An antibody aimed at this site on a glutaredoxin family protein from Macrococcus faced a problem of mixed chemistry. Aliphatic side chains lay among acidic and basic ones across helices, strands and loops, so a binder had to cover the greasy patches without burying charges or backbone groups unpartnered.

The target sequence was: MAAYKYFLTLYTQPNCSLCEEAKRQLEFVDLDITYEEVNITEDDELMMAYQIRVPVLTYKDRVVQEGIIDFVTVTENLEQY

The starting Fv was: VH: EVQLVQSGAEVKKPGESLKISCKGSGYTFTDFVIGWVRQMPGKGLEWMGMIYLYNLQAYYSEKFKVQVTISADKSISTAYLQWSSLKASDTAMYYCARTTDGRRPVLAYWGQGTLVTVSS VL: DIVMTQTPLSLSVTPGQPASISCRSSQSLLHPRIPGSLHWYLQKPGQSPQLLIYENSIRFSGVPDRFSGSGSGTDFTLKISRVEAEDVGVYYCMQTYYLPYTFGQGTKVEIK

Predicted starting complex, target first:
């Protein structure tokens, strides 16, 4: 299996228009990325931390961007890691 | 340059209303979060609440939830902290602050503060 | 609410000497899917607070490298490797793990 350079996690919840926009933005990132989508409603601790913040995009132990997610900022932040 | 400029000092009497302002410049105002922090004379910092500017949803510390209203006017890049009836115990310095460029709830850019004095 | 407890509450330091400030949370701030949620601020006399360290250990832009943050779970430390006169003020830790966000009570640092 080909390895991606960046394995990201996108935290979302149902009925979240910013979450859908984030997915569209991630398609424009000009880096070797992949991501898993995690529905925060499946975990009480994620709900407590992320409910008002979604979408939240993380890489390893860092938040890349949250709320309004744009591919320019994502690219810039990932390149600094 | 990110700048937050707050309205000037206020001297008020108990029972009066007040609305103080925080104007942001040097960035896209509606993309970020503005938090409000109280510092009573000689005391530490207290997080009061915040407002997400892209949807105008406000979140409060329970201590302040019925005491103040947090709001914003997107058209003039300004957030507000408002009391309907001031008490002497509201005498404090009030700061607004904006989140980091990653937009997480870490307060990175601070206004100069607004001193509110409430006394008879 | 998560209570943040700082020690010491005040600290007098000879210029050029190291300083260390501890911050302890009433519950763990460690979760494999929630990145670092502990931040450090300095409020110099007569000034607004300024961000020093965020996400446990990341220095904010323009912050000198003599400042470092460490720790996880419930125990966090801010270190100043060589205290300078401009470092005088009150240092606060802050958690953004759960609402409501909370500050420690502050540590006053003075030069002597």
């Amino acid at each position: 299996m080909a390895a991606y350079k960046y394995f990201l996690t996108l935290y979302t919840q149902p009925n979240c228009s910013l979450c859908e926009e984030a997915k569209r933005q991630l398609e424009f990132v000009d880096l070797d990325i992949t991501y898993e989508e995690v529905n925060i409603t499946e975990d009480d601790e994620l709900m407590m931390a992320y409910q008002i913040r979604v979408p939240v995009l993380t890489y390893k132990d860092r938040v890349v961007q949250e709320g309004i997610i744009d591919f320019v900022t994502v690219t810039e932040n990932l390149e600094q890691y | 340059e990110v700048q937050l400029v707050q309205s000037g000092a206020e001297v008020k009497k108990p029972g009066e209303s007040l609305k103080i302002s925080c104007k942001g410049s040097g960035y896209t105002f509606t993309d970020f979060v503005i938090g409000w922090v109280r510092q009573m004379p000689g005391k530490g910092l207290e997080w009061m609440g915040m407002i997400y500017l892209y949807n105008l949803q406000a979140y409060y510390s329970e201590k302040f939830k019925v005491q103040v209203t947090i709001s914003a006017d997107k058209s003039i890049s300004t957030a507000y902290l408002q009391w309907s009836s001031l008490k002497a115990s509201d005498t404090a310095m009030y700061y607004c602050a904006r989140t980091t460029d990653g937009r997480r709830p870490v307060l990175a850019y601070w206004g100069q503060g607004t001193l509110v004095t409430v006394s008879s | 609410d998560i209570v943040m407890t700082q020690t010491p509450l005040s600290l007098s330091v000879t210029p050029g000497q190291p300083a260390s400030i501890s911050c302890r949370s009433s519950q763990s701030l460690l979760h494999p899917r929630i990145p670092g949620s502990l931040h450090w601020y300095l409020q110099k006399p007569g000034q607004s607070p300024q961000l020093l360290i965020y996400e446990n250990s990341i220095r904010f832009s323009g912050v000198p490298d003599r400042f470092s943050g460490s720790g996880s779970g419930t125990d966090f430390t801010l270190k100043i490797s060589r205290v300078e006169a401009e470092d005088v003020g009150v240092y606060y830790c802050m958690q953004t793990y759960y609402l409501p966000y909370t500050f420690g009570q502050g540590t006053k640092v003075e030069i002597k």

All structures and binding outcomes here were computed predictions, not measurements. Binder residues carry H: or L: for the heavy or light chain, and residues without a prefix belong to the target. Numbering is sequential along each chain rather than by an antibody scheme. Each design was made from the best so far, the working design, and compared with it.

The first design carried H:R103L in CDR-H3, where the arginine formed a salt bridge with Asp70 and a hydrogen bond to the Ile68 backbone. The predicted effect on affinity was severely detrimental. No reliable bound structure emerged, but a leucine side chain could make neither bond, and the position probably needed polar character.

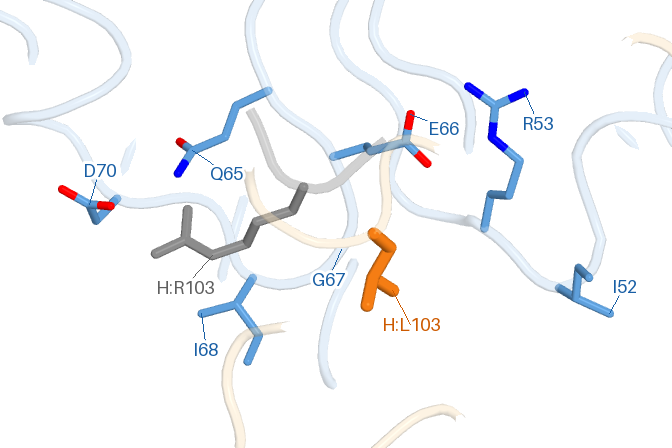
H:R103L near Ile68 and Asp70, with the old side chain gray, the new one orange and target residues blue. Throughout, dashed lines are the polar contacts of just the one model drawn; the description keeps to bonds found in a majority of the models.

H:R104K + L:E55R changed a CDR-H3 arginine that lay against Val63 and bonded to its backbone, and a CDR-L2 glutamate that grazed Asp61, Arg62 and Val63. Where these mutations were made, computed affinity fell steeply. The binder could not be placed with confidence. A new positive charge near Arg62 may have hurt, although the two effects could not be separated.

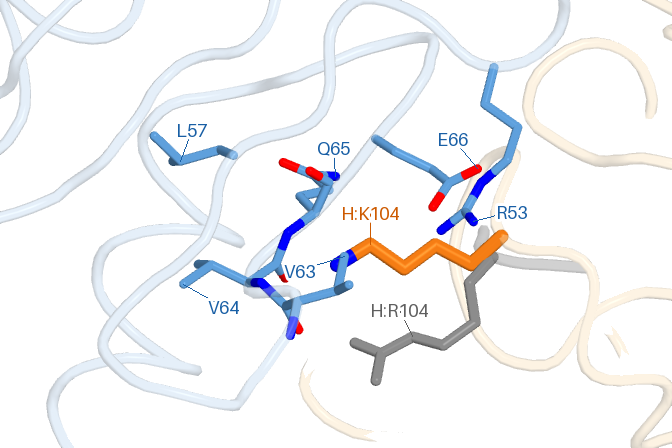
H:R104K near Val63 and Glu66, with the variant laid onto the earlier design's pose.

L:Y98I replaced a CDR-L3 tyrosine that hydrogen-bonded to Glu45 and covered Met48 and Ala49 on a target helix. Adding it was expected to make binding far weaker. The complex became uncertain, perhaps because a short, branched side chain could not cover the helix as a flat ring did.

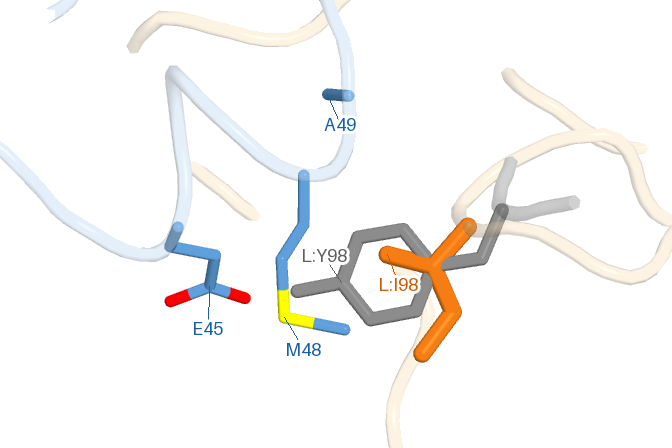
L:Y98I beside Glu45, Met48 and Ala49.

L:Y98P put proline in place of the same tyrosine over Glu45, Met48 and Ala49. In terms of predicted binding, it made the binder far inferior to the working design. Again there was no dependable structure. Proline removed the ring and may also have strained the loop backbone.

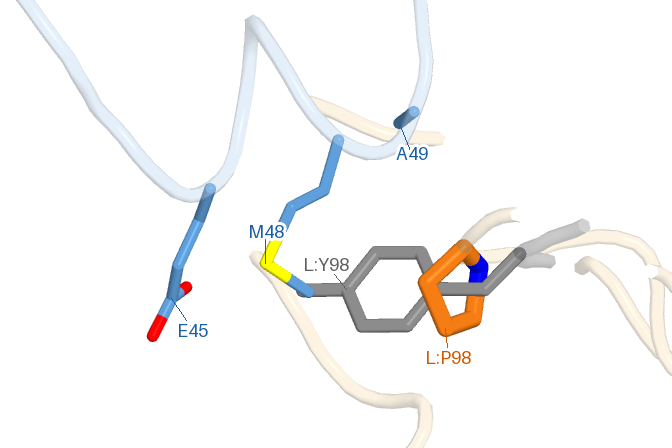
L:Y98P beside Glu45, Met48 and Ala49.

L:R33K + L:I34V altered CDR-L1. The arginine paired with Glu36, lay against Tyr11 and Leu46, and bonded through its backbone to Tyr11 and Tyr50, while the isoleucine touched Leu46, Ala49 and Tyr50. In the presence of both mutations, modelled binding appeared greatly diminished. The new contacts could not be trusted. Both side chains kept their chemical class but lost reach, and either loss might have mattered.

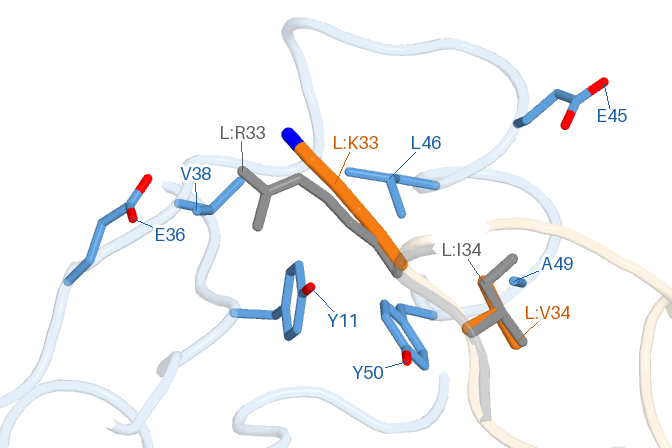
L:R33K + L:I34V among Tyr11, Glu36, Leu46, Ala49 and Tyr50.

H:R104S + L:P35L replaced the arginine on Val63 and a CDR-L1 proline resting on Thr58, Asp61, Arg62 and Val63. Binding-wise, the variant was predicted to be improved, and it became the working design. The serine lay against Glu66, and the leucine kept the proline's partners except Val63. H:Asp101 now touched Gln65 and bonded to the Glu66 backbone, despite approaching that residue's negative charge, while L:Arg33 lost its backbone bond to Tyr11. A smaller residue may have let CDR-H3 settle against the strand, but this design alone could not assign the credit.

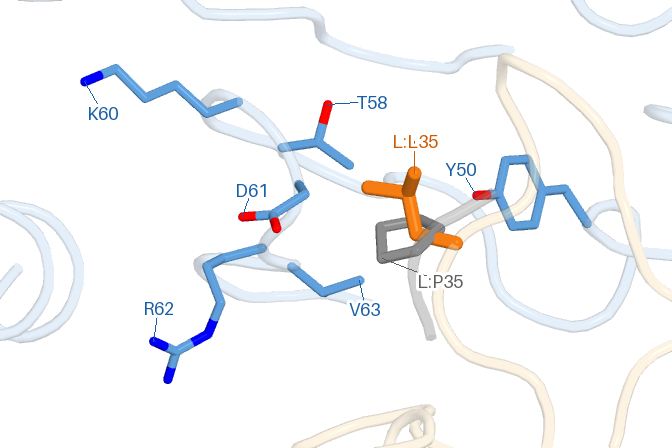
L:P35L near Thr58, Asp61, Arg62 and Val63.

L:I34R changed the CDR-L1 isoleucine, which now sat against Glu45, Leu46 and Ala49. The expected effect on affinity was strongly detrimental. No convincing binding mode remained. Even with Glu45 nearby, a long, charged side chain probably fitted poorly on this largely nonpolar patch of helix.

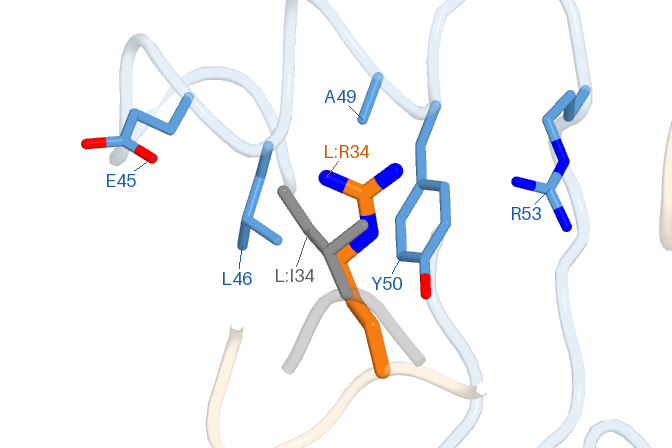
L:I34R near Glu45, Leu46 and Ala49, superposed on the earlier design's pose.

L:H31S + L:L35N exchanged a CDR-L1 histidine lying on Glu45 and Leu46, and the leucine on Thr58, Asp61 and Arg62. Where the pair was introduced, predicted affinity dropped sharply. The binder's position was unresolved. Smaller polar residues plausibly gave up packing on both sides of the loop, though neither was tested alone.

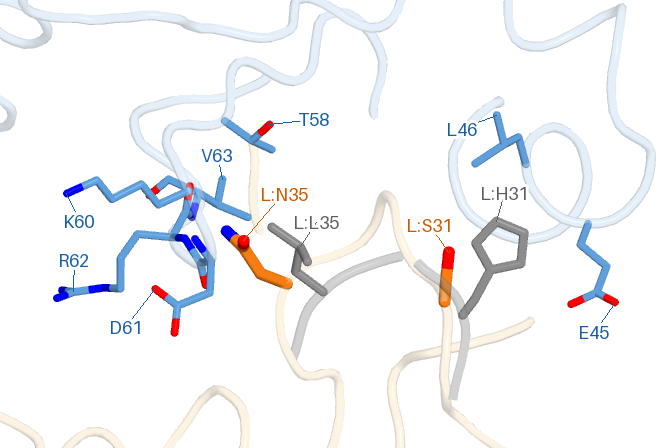
L:H31S + L:L35N near Glu45, Leu46, Thr58 and Arg62, superposed on the earlier design's pose.

H:S104T added a methyl group to the CDR-H3 serine beside Glu66. The addition was predicted to make binding weaker. Threonine still touched Glu66, but H:Asp101 lost its contacts with Gln65 and Glu66. New bonds from L:His31 to Glu45 and from the L:Leu35 backbone to Tyr50 did not compensate, nor did L:Tyr101 reaching Ile52. The branch probably disturbed the loop's fit against the strand.

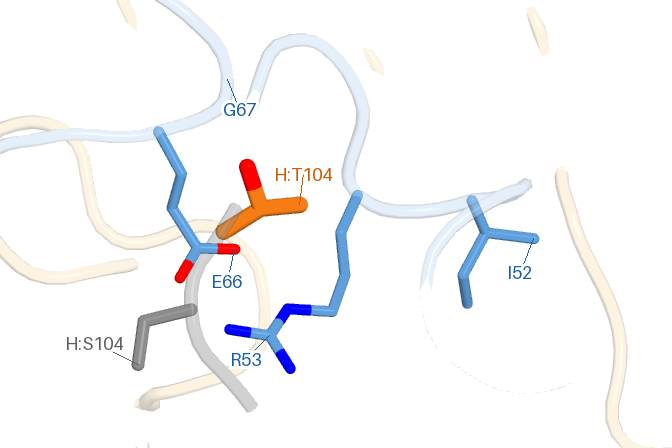
H:S104T beside Glu66 and Gly67.

L:I34P + L:Y101D replaced the isoleucine on Glu45, Leu46 and Ala49, and a CDR-L3 tyrosine that only brushed Ile52 and Arg53. For binding the target, the result was computed to be much inferior to the working design. No reliable complex was obtained. Proline may have distorted CDR-L1, or aspartate may have been a poor substitute for a large ring.

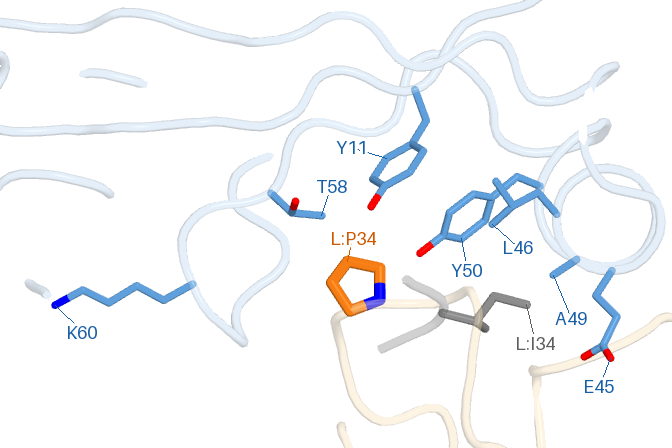
L:I34P near Glu45, Leu46 and Ala49, laid onto the earlier design's pose.

L:E55Y + L:I58E changed two CDR-L2 residues, the glutamate skimming Arg62 and Val63 and an isoleucine resting on Arg62. With both present, modelled binding appeared diminished. The tyrosine met Val63 and bonded to Glu66, but the new glutamate scarcely reached Arg62 and formed no salt bridge. The L:Leu35 backbone gained a bond to Tyr50, while H:Arg103 lost its main-chain bond with Glu66. That loss and the reduced packing on Arg62 may have outweighed the gains.

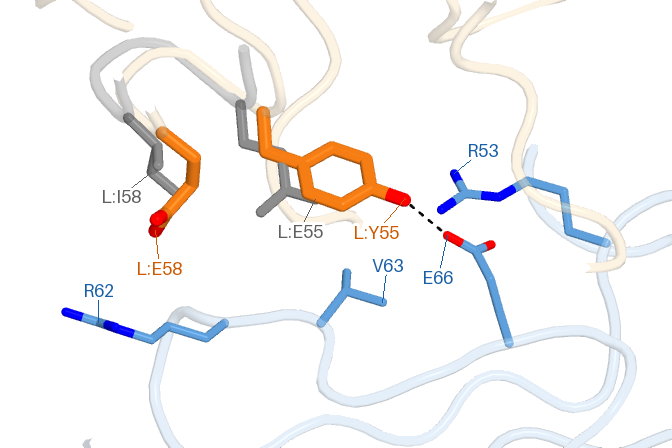
L:E55Y + L:I58E near Arg62, Val63 and Glu66.

L:I58E + L:Y101I replaced the same isoleucine on Arg62 and the tyrosine at the edge of Ile52 and Arg53. In predicted binding, this variant was badly impaired. No trustworthy contacts were available to explain it. Each position had now been changed in two unfavorable pairs, but neither had been isolated.

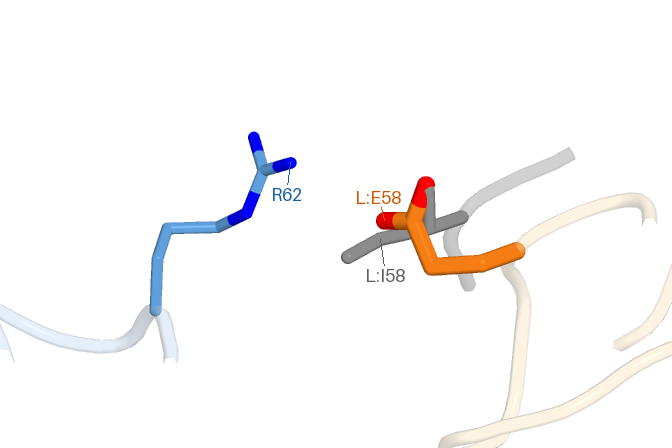
L:I58E beside Arg62.

H:R103H changed the CDR-H3 arginine, which in the working design lay against Arg53 and Gly67, bonded to the Val54 backbone and shared a main-chain bond with Glu66. Essentially no effect on affinity was expected, and the mutation was not kept. Histidine preserved these contacts except the Val54 bond, the H:Ser104 backbone gained a bond to Glu66, and L:Tyr98 left Ala49. In this background, another sizeable polar residue apparently sufficed.

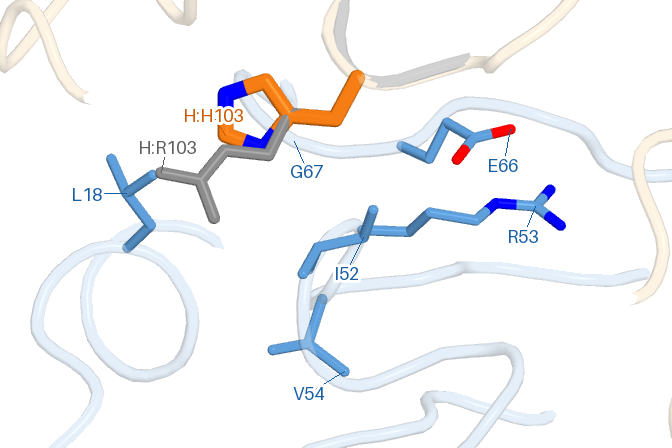
H:R103H among Arg53, Val54, Glu66 and Gly67.

L:Y98F removed the hydroxyl from the tyrosine that bonded to Glu45 and covered Met48 and Ala49. Where it was made, computed affinity was preserved, and the working design stayed as it was. Phenylalanine lay against all three residues, while Glu45 lost its bond from L:Tyr97 and gained one from L:His31. Set beside the isoleucine and proline results, this suggested that the ring mattered more than the hydroxyl.

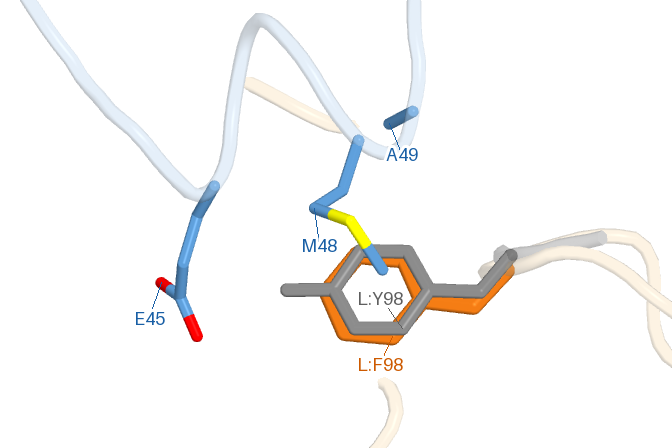
L:Y98F beside Glu45, Met48 and Ala49.

H:Y52F removed the hydroxyl from a CDR-H2 tyrosine that rested on Ile52 and bonded to its backbone. Adding this mutation was predicted to make binding much tighter, and it was carried forward. The ring now met Leu18 and Ile68, while H:Arg103 took over both the packing and the backbone bond at Ile52. L:His31 also gained a bond to Asp43. Without its hydroxyl, the ring was probably free to occupy a more hydrophobic spot, leaving room for the arginine.

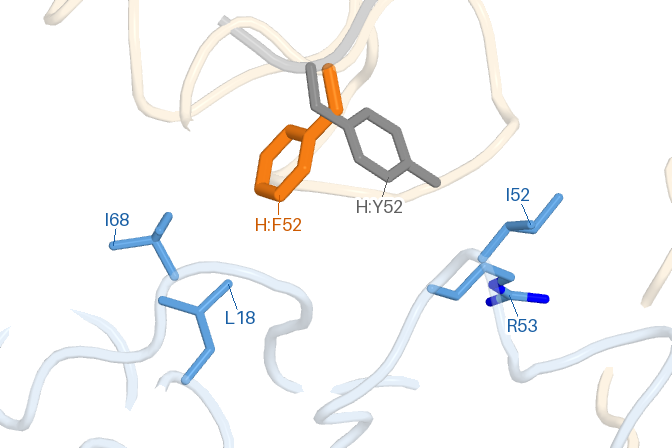
H:Y52F among Leu18, Ile52 and Ile68.

L:L35P restored the original proline where leucine touched Thr58, Asp61 and Arg62. In terms of predicted binding, it left the binder on par with the working design, so leucine stayed. Proline added Val63, L:Arg33 regained its backbone bond to Tyr11, L:Ile34 traded Glu45 for Tyr50, and L:His31 lost its bond to Asp43. The reversion suggested that H:R104S had supplied most of the earlier paired gain, although the background had since changed.

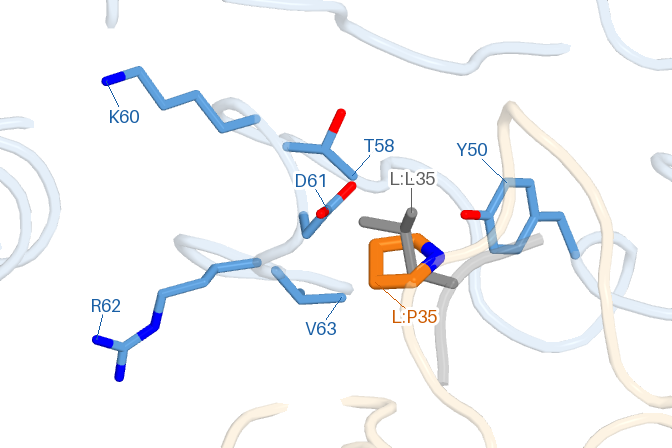
L:L35P near Thr58, Asp61, Arg62 and Val63.

H:D31N neutralized a CDR-H1 aspartate lying against Ile68. In its presence, modelled binding appeared unaffected, and it was not adopted. Asparagine made the same contact, which presumably depended on shape more than charge.

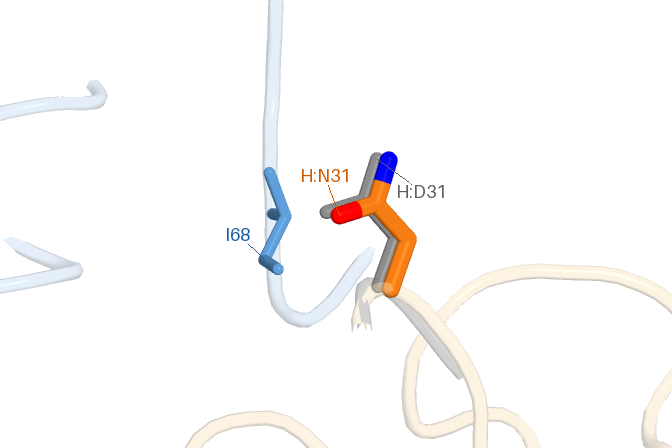
H:D31N beside Ile68.

The best design overall carried H:Y52F + H:R104S + L:P35L. It was predicted to bind far better than the starting Fv, with a confidently modelled interface.

Its sequence was: VH: EVQLVQSGAEVKKPGESLKISCKGSGYTFTDFVIGWVRQMPGKGLEWMGMIFLYNLQAYYSEKFKVQVTISADKSISTAYLQWSSLKASDTAMYYCARTTDGRSPVLAYWGQGTLVTVSS VL: DIVMTQTPLSLSVTPGQPASISCRSSQSLLHPRILGSLHWYLQKPGQSPQLLIYENSIRFSGVPDRFSGSGSGTDFTLKISRVEAEDVGVYYCMQTYYLPYTFGQGTKVEIK

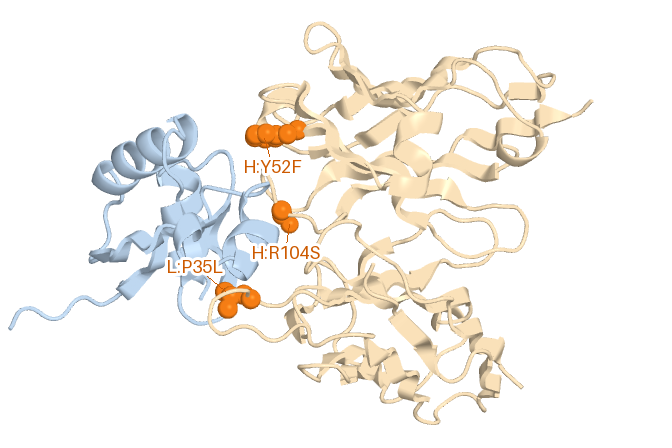
The whole final complex, with the target pale blue, the binder pale orange and the side chains of H:Y52F + H:R104S + L:P35L as orange spheres.

On the heavy chain, the predictions favored a purely hydrophobic ring at H:52, against Leu18 and Ile68, and a small, unbranched serine at H:104, which seemed to let H:Asp101 reach the strand at Gln65 and Glu66. At H:103 they favored arginine or histidine beside Arg53 and Gly67. On the light chain, they favored an aromatic ring at L:98 over the helix bearing Glu45 and Met48, and a CDR-L1 that kept L:His31, the L:Arg33 salt bridge to Glu36 and nonpolar L:Ile34, though only the last was changed alone. L:35 accepted leucine or proline, and H:31 aspartate or asparagine.

The predictions argued against leucine at H:103, threonine at H:104, arginine at L:34 and loss of the ring at L:98. On the weaker evidence of paired mutations, they also discouraged shortening the CDR-L1 side chains, placing an acid at L:58, or replacing L:Glu55 or L:Tyr101.